The target is a Mycobacteriaceae lipoprotein of the LppP/LprE family.

Target sequence: MSEVDVAVAGLERLREDLEWRVSEAGGPTVAGVSWAHAIVPEGTVSTPDHVLLFCDGRFVGTATAEPRPYTRVVAASGDTVTVEYRWIVGDEPLAAPAGSGKVRYQVTADGVTPLNPPPWSETELS

Starting nanobody, numbered sequentially along the chain: DVQLVESGGGLVQPGGSLRLSCAASESPISGYDMAWYRQGPGEQRELVAVIGIFGYTMYADSVKGRFTISRDNAKNMVYLLMSNLRPEDTAVYYCNRGTNEPWGQGTQVTVSS

Folding the sequences together gives this model.
Amino acid sequence: MSEVDVAVAGLERLREDLEWRVSEAGGPTVAGVSWAHAIVPEGTVSTPDHVLLFCDGRFVGTATAEPRPYTRVVAASGDTVTVEYRWIVGDEPLAAPAGSGKVRYQVTADGVTPLNPPPWSETELS
Amino acid sequence: DVQLVESGGGLVQPGGSLRLSCAASESPISGYDMAWYRQGPGEQRELVAVIGIFGYTMYADSVKGRFTISRDNAKNMVYLLMSNLRPEDTAVYYCNRGTNEPWGQGTQVTVSS
């Protein structure tokens, strides 16, 4: 069982019968940083996702404490992973969120540090 | 095509509570995220709450802790329980499958002292 598989299995589930699955992964960078994007299979475009972050093959944390919908890794370089988030601004379809912004995450053996504040309008998973 | 009918609105004092209902027909809701939106006087329609196909929920910051979205797929119903209502919650409330069209008539909520 890989370190990625173990980390994904350890995530808090959206519901007890729903397992996380890796949809995409990347790295390692020259600084040893890698990432995995976890989704719930059969979800929708608005189903919350997780981004797991690794330093030298060890899991060090997720990009956000709670999973978020519309999450996509767009870059990884050096010790930094960049995640794009989308959000609903008005009454647009849930499949076409109008809001967009990025958070850069510094990833080290000690954990994950966001380098800029979250850009989204606050909708919170509960 | 789905038909969505909102009900349960009315006039309420600040601090009061209302329970909105959304009855869906012609199509099941079970395979779709469902949402409540609202449009206040002279304002753009805005998202209030989402309930996903697996039951997770998300809320606008302005209503978090006061509103609760729920669904009953067997009855083809979506609900919005609104507590501790404020004058700024005054709006027409709409439910939707998160698509552009169609919108129903909505249900008016008025919070006034």

All structures and binding outcomes here come from computational prediction, not measurement.

In the binder's CDR2, F54 rests against target R15, L18, V40, E42 and G43, and Y59 forms a backbone hydrogen bond with target E124. What do the replacements F54D and Y59N do?

Prediction: The variant binds far worse in the model, with no reliable pose. Aspartate probably suits the partly hydrophobic site poorly, though Y59N may contribute. The parent sequence, meaning the best design so far, changes only when a step improves on it.

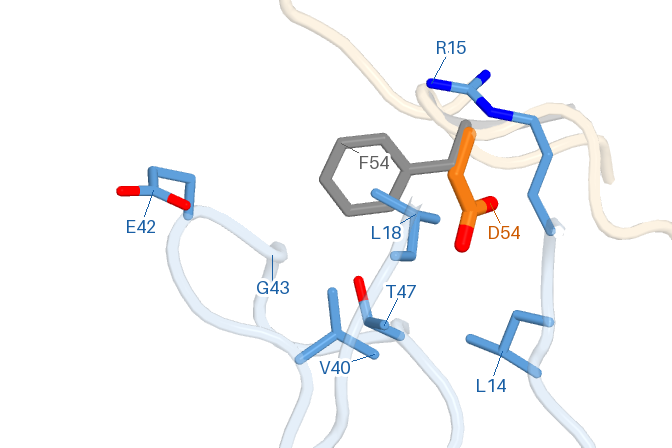
F54D, laid onto the parent's pose near target R15, L18 and V40, with the old side chain gray, the new one orange and target residues blue. Only one of the repeated predictions is pictured each time, with dashes for its possible hydrogen bonds; the description keeps to bonds found in a majority of the models.

Binder I53 in CDR2 leans on target T44, while T99 in CDR3 grazes target P93. How do I53M and T99V fare?

Prediction: The step is computed to be unfavorable. Both positions keep their contacts, but binder D61 loses target E122 and binder N100 loses target P93, perhaps through a small shift in pose.

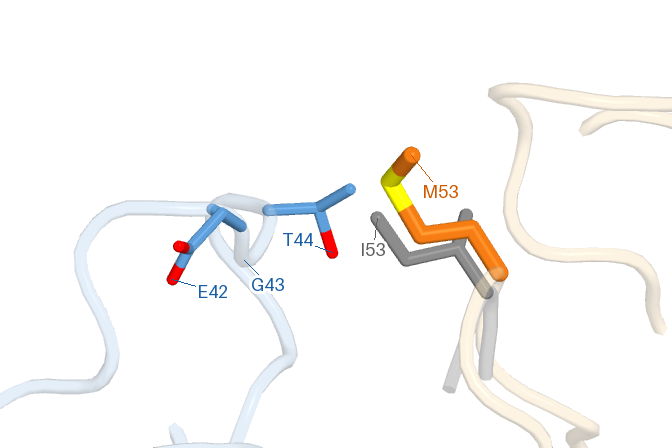
I53M beside target E42, G43 and T44.

In CDR2, binder Y56 lies against target P48 and L125, and Y59 has its backbone bond to target E124. What follows from Y56I and Y59P?

Prediction: This variant is predicted to bind better and becomes the parent sequence. I56 meets target L14, and binder M58 gains target P48. Proline, lacking a backbone NH, only brushes target E124 and L125, and binder F54 stops packing against target R15. Closer hydrophobic packing may outweigh these losses, though neither replacement is isolated.

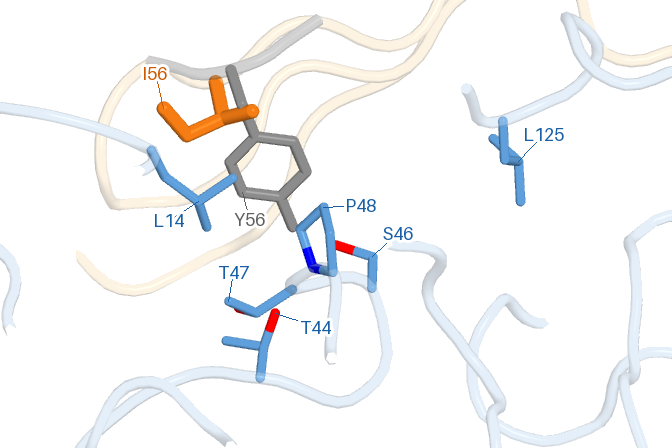
Y56I near target L14, P48 and L125.

In CDR3, binder G98 bonds backbone to backbone with target L94, while N100 touches target P93 and hydrogen-bonds to the target D91 backbone. What happens with G98Y and N100K?

Prediction: The pair is computed to be strongly unfavorable, and no dependable pose emerges. Larger side chains may disturb the close approach of the two backbones.

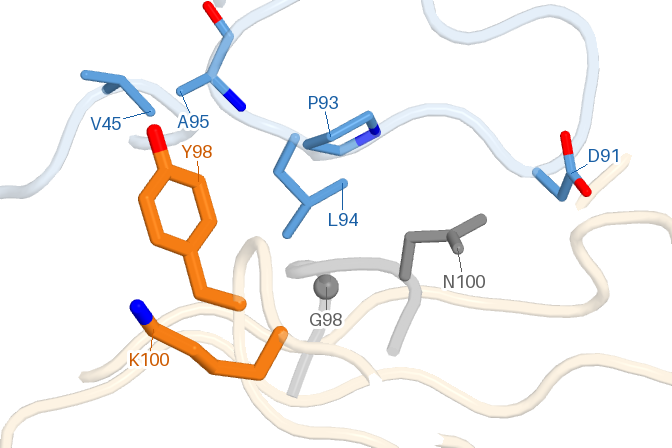
G98Y and N100K near target D91, P93 and L94.

Binder M58 in CDR2 spans target S46, P48, P69 and L125, and G98 holds the target L94 backbone. What is the effect of M58I with G98H?

Prediction: Predicted binding is much worse. I58 keeps only target S46 and P69, H98 finds no lasting partner, and binder N100 loses target D91 and P93. Histidine may push CDR3 away.

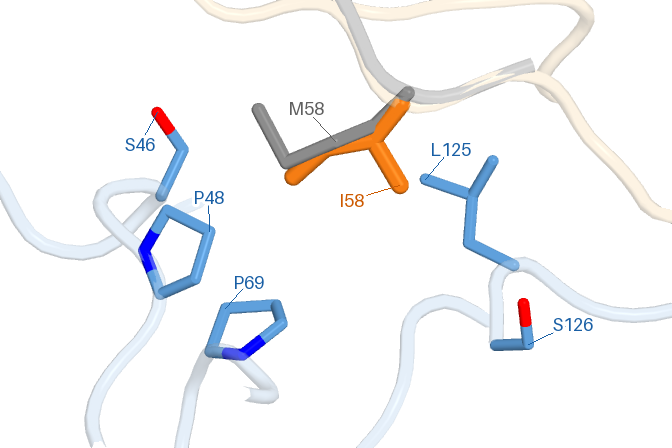
M58I near target S46, P48 and P69.

Binder D33 in CDR1 hydrogen-bonds to target T44 and S46. How does D33E perform alongside M58I, which alters the residue covering target S46, P48, P69 and L125?

Prediction: This step is computed to be highly unfavorable. E33 keeps both bonds and reaches target L94, while I58 loses target P69. Binder L47 and I56 gain contacts, but F54 loses target L18, V40 and G43. The longer acid may lever CDR2 out of position.

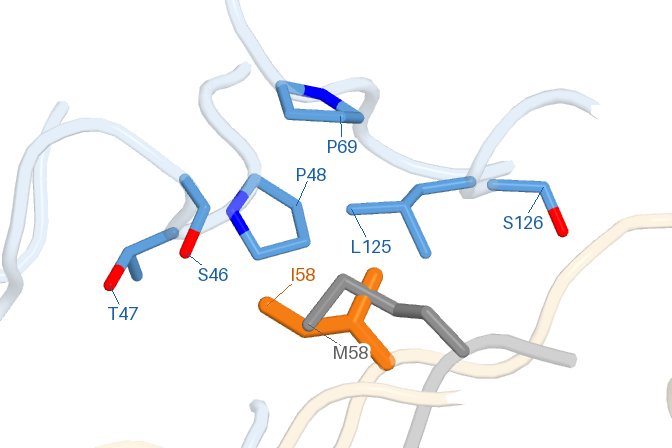
M58I near target S46, P48 and L125.

Binder I53 sits against target T44, and G98 pairs with the target L94 backbone. What comes of I53T and G98N?

Prediction: The variant is predicted to bind far worse. T53 only skims target E42 and T44, and N98 touches target L94 without the backbone bond. Binder F54 loses target V40 and G43, and binder N100 its bond to target D91, suggesting that both loops loosen.

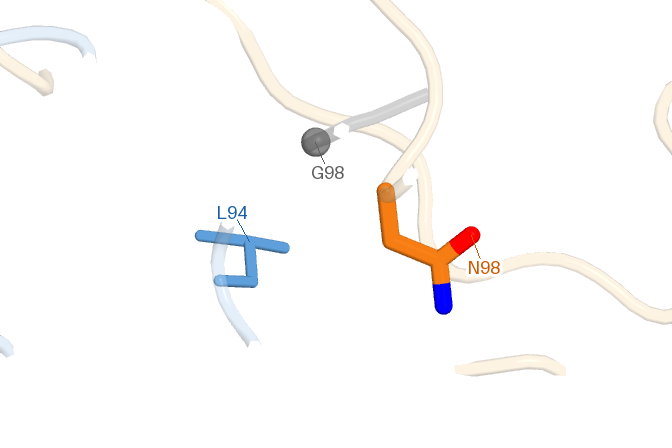
G98N beside target L94.

Binder D33 bonds to target T44 and S46, while F54 contacts target R15, L18, V40, E42, G43 and T47. What do D33N and F54E bring?

Prediction: The result is computed to be very unfavorable, with no trustworthy pose. Neutralizing D33 may weaken its hydrogen bonds, and glutamate puts a charge beside nonpolar groups and target E42.

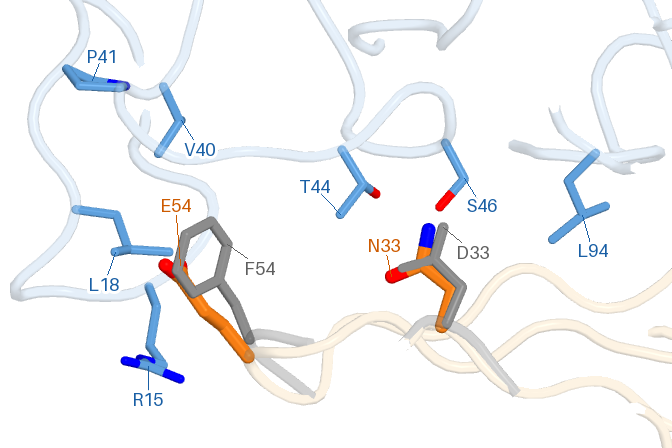
F54E and D33N, laid onto the parent's pose near target L18, V40, T44 and S46.

Binder M34 in CDR1 has no lasting target contact, whereas N100 engages target D91 and P93. How do M34F and N100G compare with the parent sequence?

Prediction: They are computed to be favorable, and both carry forward. F34 stays off the target and G100 merely grazes target D91, so the contacts do not explain the gain.

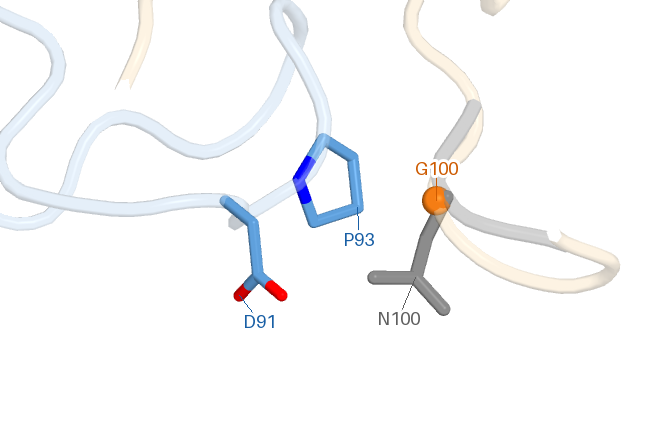
N100G near target D91 and P93.

In CDR2, binder G52 brushes target S46, and F54 nestles among target R15, L18, V40, E42 and G43. What results from G52R and F54K?

Prediction: Modelled binding is far worse, and the pose is uncertain. Arginine may be too long for the space, while lysine trades a hydrophobic ring for a charge near target R15.

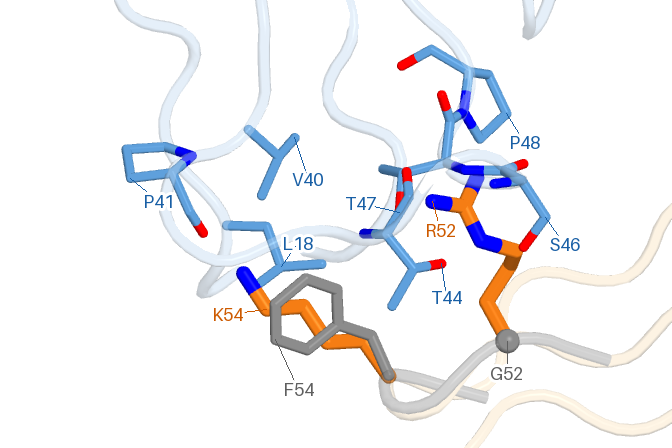
F54K and G52R, laid onto the parent's pose near target L18, V40, S46 and T47.

Binder F54 occupies that same site, and M58 covers target S46, P48 and P69. What about F54L with M58I?

Prediction: This variant is predicted to bind worse. L54 retains the backbone hydrogen bond to target R15 but loses target V40 and G43, and I58 loses target S46. Both remain hydrophobic, yet their shorter reach seems to cover less surface.

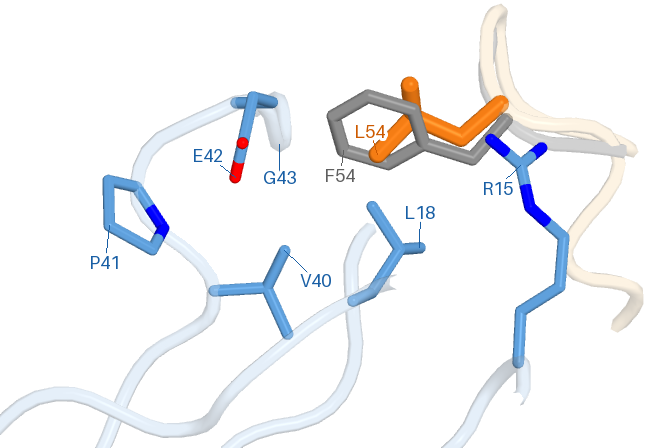
F54L near target R15, L18, V40 and E42.

Binder D33 bonds to target T44 and S46, and I56 touches target L14 and P48. How do D33P and I56F turn out?

Prediction: The step is computed to be strongly unfavorable, without a reliable pose. Proline cannot make aspartate's side-chain hydrogen bonds, which is a plausible cause.

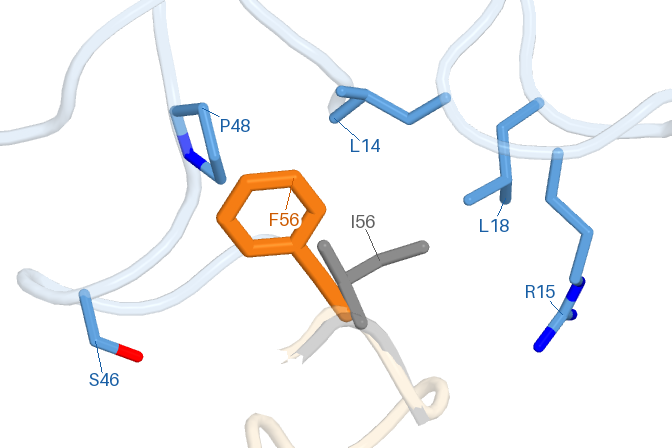
I56F, laid onto the parent's pose near target L14, L18 and P48.

Binder I56 contacts target L14 and P48, and G100 skims target D91. What does I56F do when paired with G100N?

Prediction: Computed binding is worse. F56 keeps both partners and N100 just brushes target P93, so the contacts offer little explanation. The surviving pose does point to D33P as the main problem in the previous step.

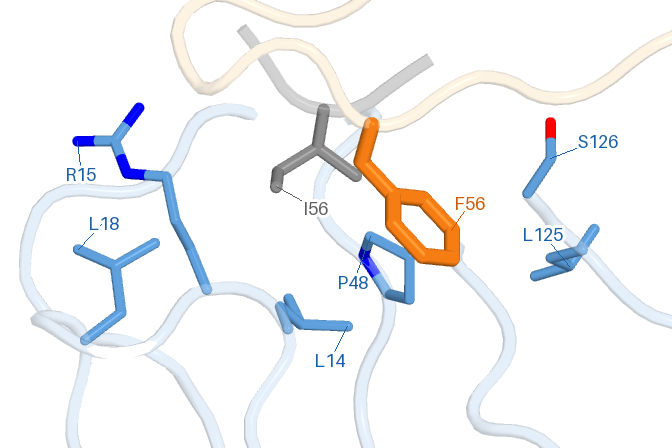
I56F near target L14 and P48.

Binder M58 lies across target S46, P48 and P69, and G98 bonds to the target L94 backbone. What follows from M58K and G98W?

Prediction: The variant is predicted to bind much worse and has no dependable pose. Lysine brings a charge to a proline-lined surface, and tryptophan probably crowds the backbone pairing.

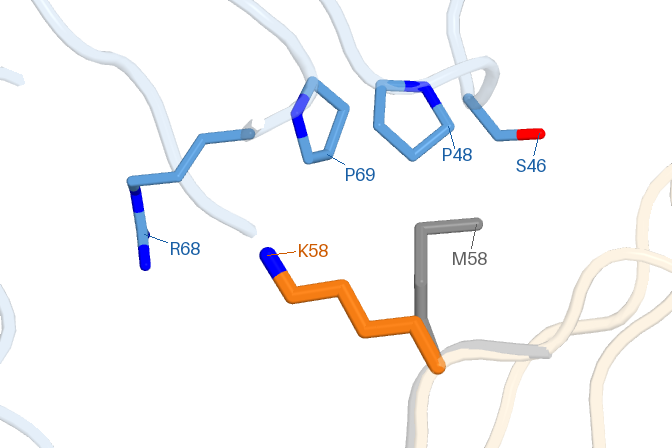
M58K, laid onto the parent's pose near target S46, P48, R68 and P69.

Binder F54 packs against target L18, V40, E42 and G43, and neighboring G55 grazes target R15. What is the effect of F54V and G55R?

Prediction: Together they are computed to be highly unfavorable. V54 keeps the backbone bond to target R15 but packs only against target L18, and R55 gains nothing. Valine probably underfills the site, and the two arginines may repel.

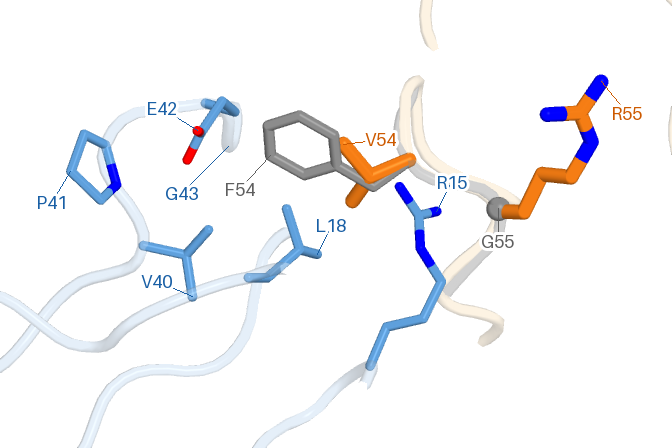
F54V and G55R near target R15, L18 and V40.

Binder Y32 in CDR1 has no steady partner, and G52 lightly touches target S46. How do Y32N and G52D fare?

Prediction: The variant is predicted to bind better and becomes the parent sequence. D52 hydrogen-bonds to target T47, binder I56 gains target L18, and N32 remains off the target. A short acid plausibly suits this hydroxyl-rich loop, although Y32N could help indirectly.

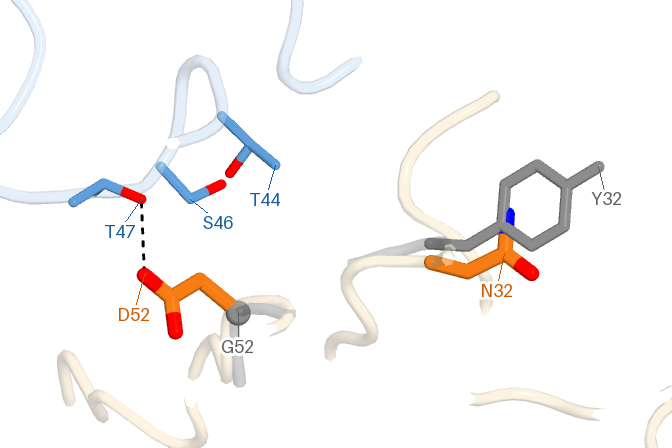
G52D and Y32N near target T44, S46 and T47.

Binder D33 bonds to target T44 and S46, and G98 to the target L94 backbone. What do D33E and G98E do?

Prediction: They are computed to be strongly unfavorable, despite added contacts. E33 keeps its bonds, adds one to the target S46 backbone and reaches target V45 and L94. E98 touches those two residues and bonds to the target L94 and A95 backbones. Binder A35 gains target L94, while binder L47 loses its backbone bond to target G90. Burying two acids beside nonpolar residues may cost more than the contacts return.

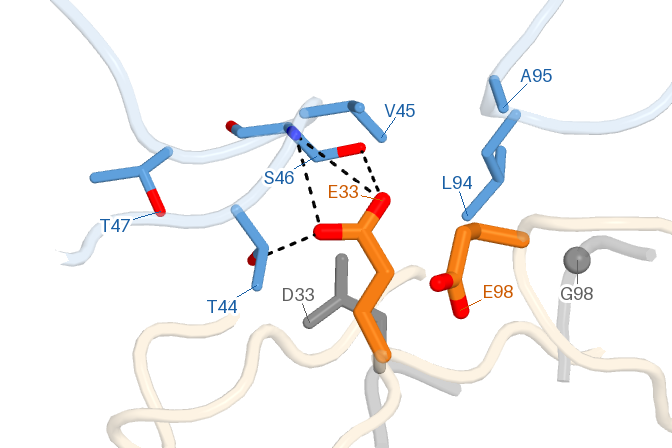
D33E and G98E near target T44, V45, S46, L94 and A95.

The best design carries Y32N, M34F, G52D, Y56I, Y59P and N100G. It has a confidently modelled interface and is predicted to bind far better than the starting nanobody.

Final sequence: DVQLVESGGGLVQPGGSLRLSCAASESPISGNDFAWYRQGPGEQRELVAVIDIFGITMPADSVKGRFTISRDNAKNMVYLLMSNLRPEDTAVYYCNRGTGEPWGQGTQVTVSS

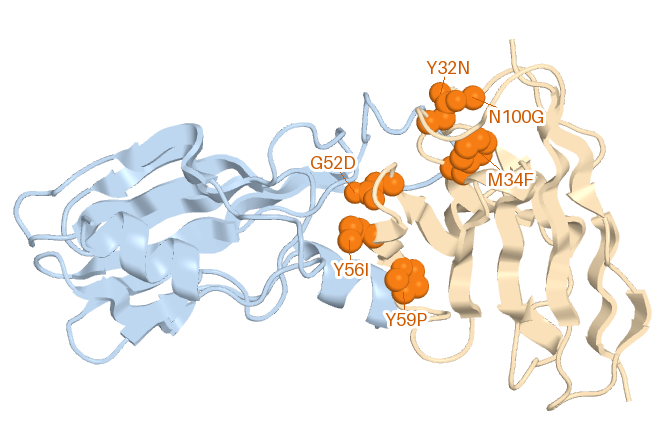
The final complex, with the target pale blue, the binder pale orange and side chains that differ from the start as orange spheres.

The predictions favor short acids at binder positions 33 and 52, hydrogen-bonding to target T44, S46 and T47. Around them they favor hydrophobic side chains: I53 against target T44, the F54 ring against target L18 and V40, I56 against target L14, L18 and P48, and the flexible M58 across target S46, P48 and P69. Binder G98 pairs with the target L94 backbone, and every variant replacing it is predicted to bind far worse.

Further support, untested by replacement, comes from binder Y37, R45 and W103 around target D91, including the R45 salt bridge, and from binder L47 and V50 against target I88 and L94.

Because replacements came in pairs, individual effects remain inferences. Still, the predictions argue against charged or smaller residues at binder position 54, lysine or isoleucine at 58, lengthening or neutralizing D33, and adding a side chain at 98, even when it makes more contacts.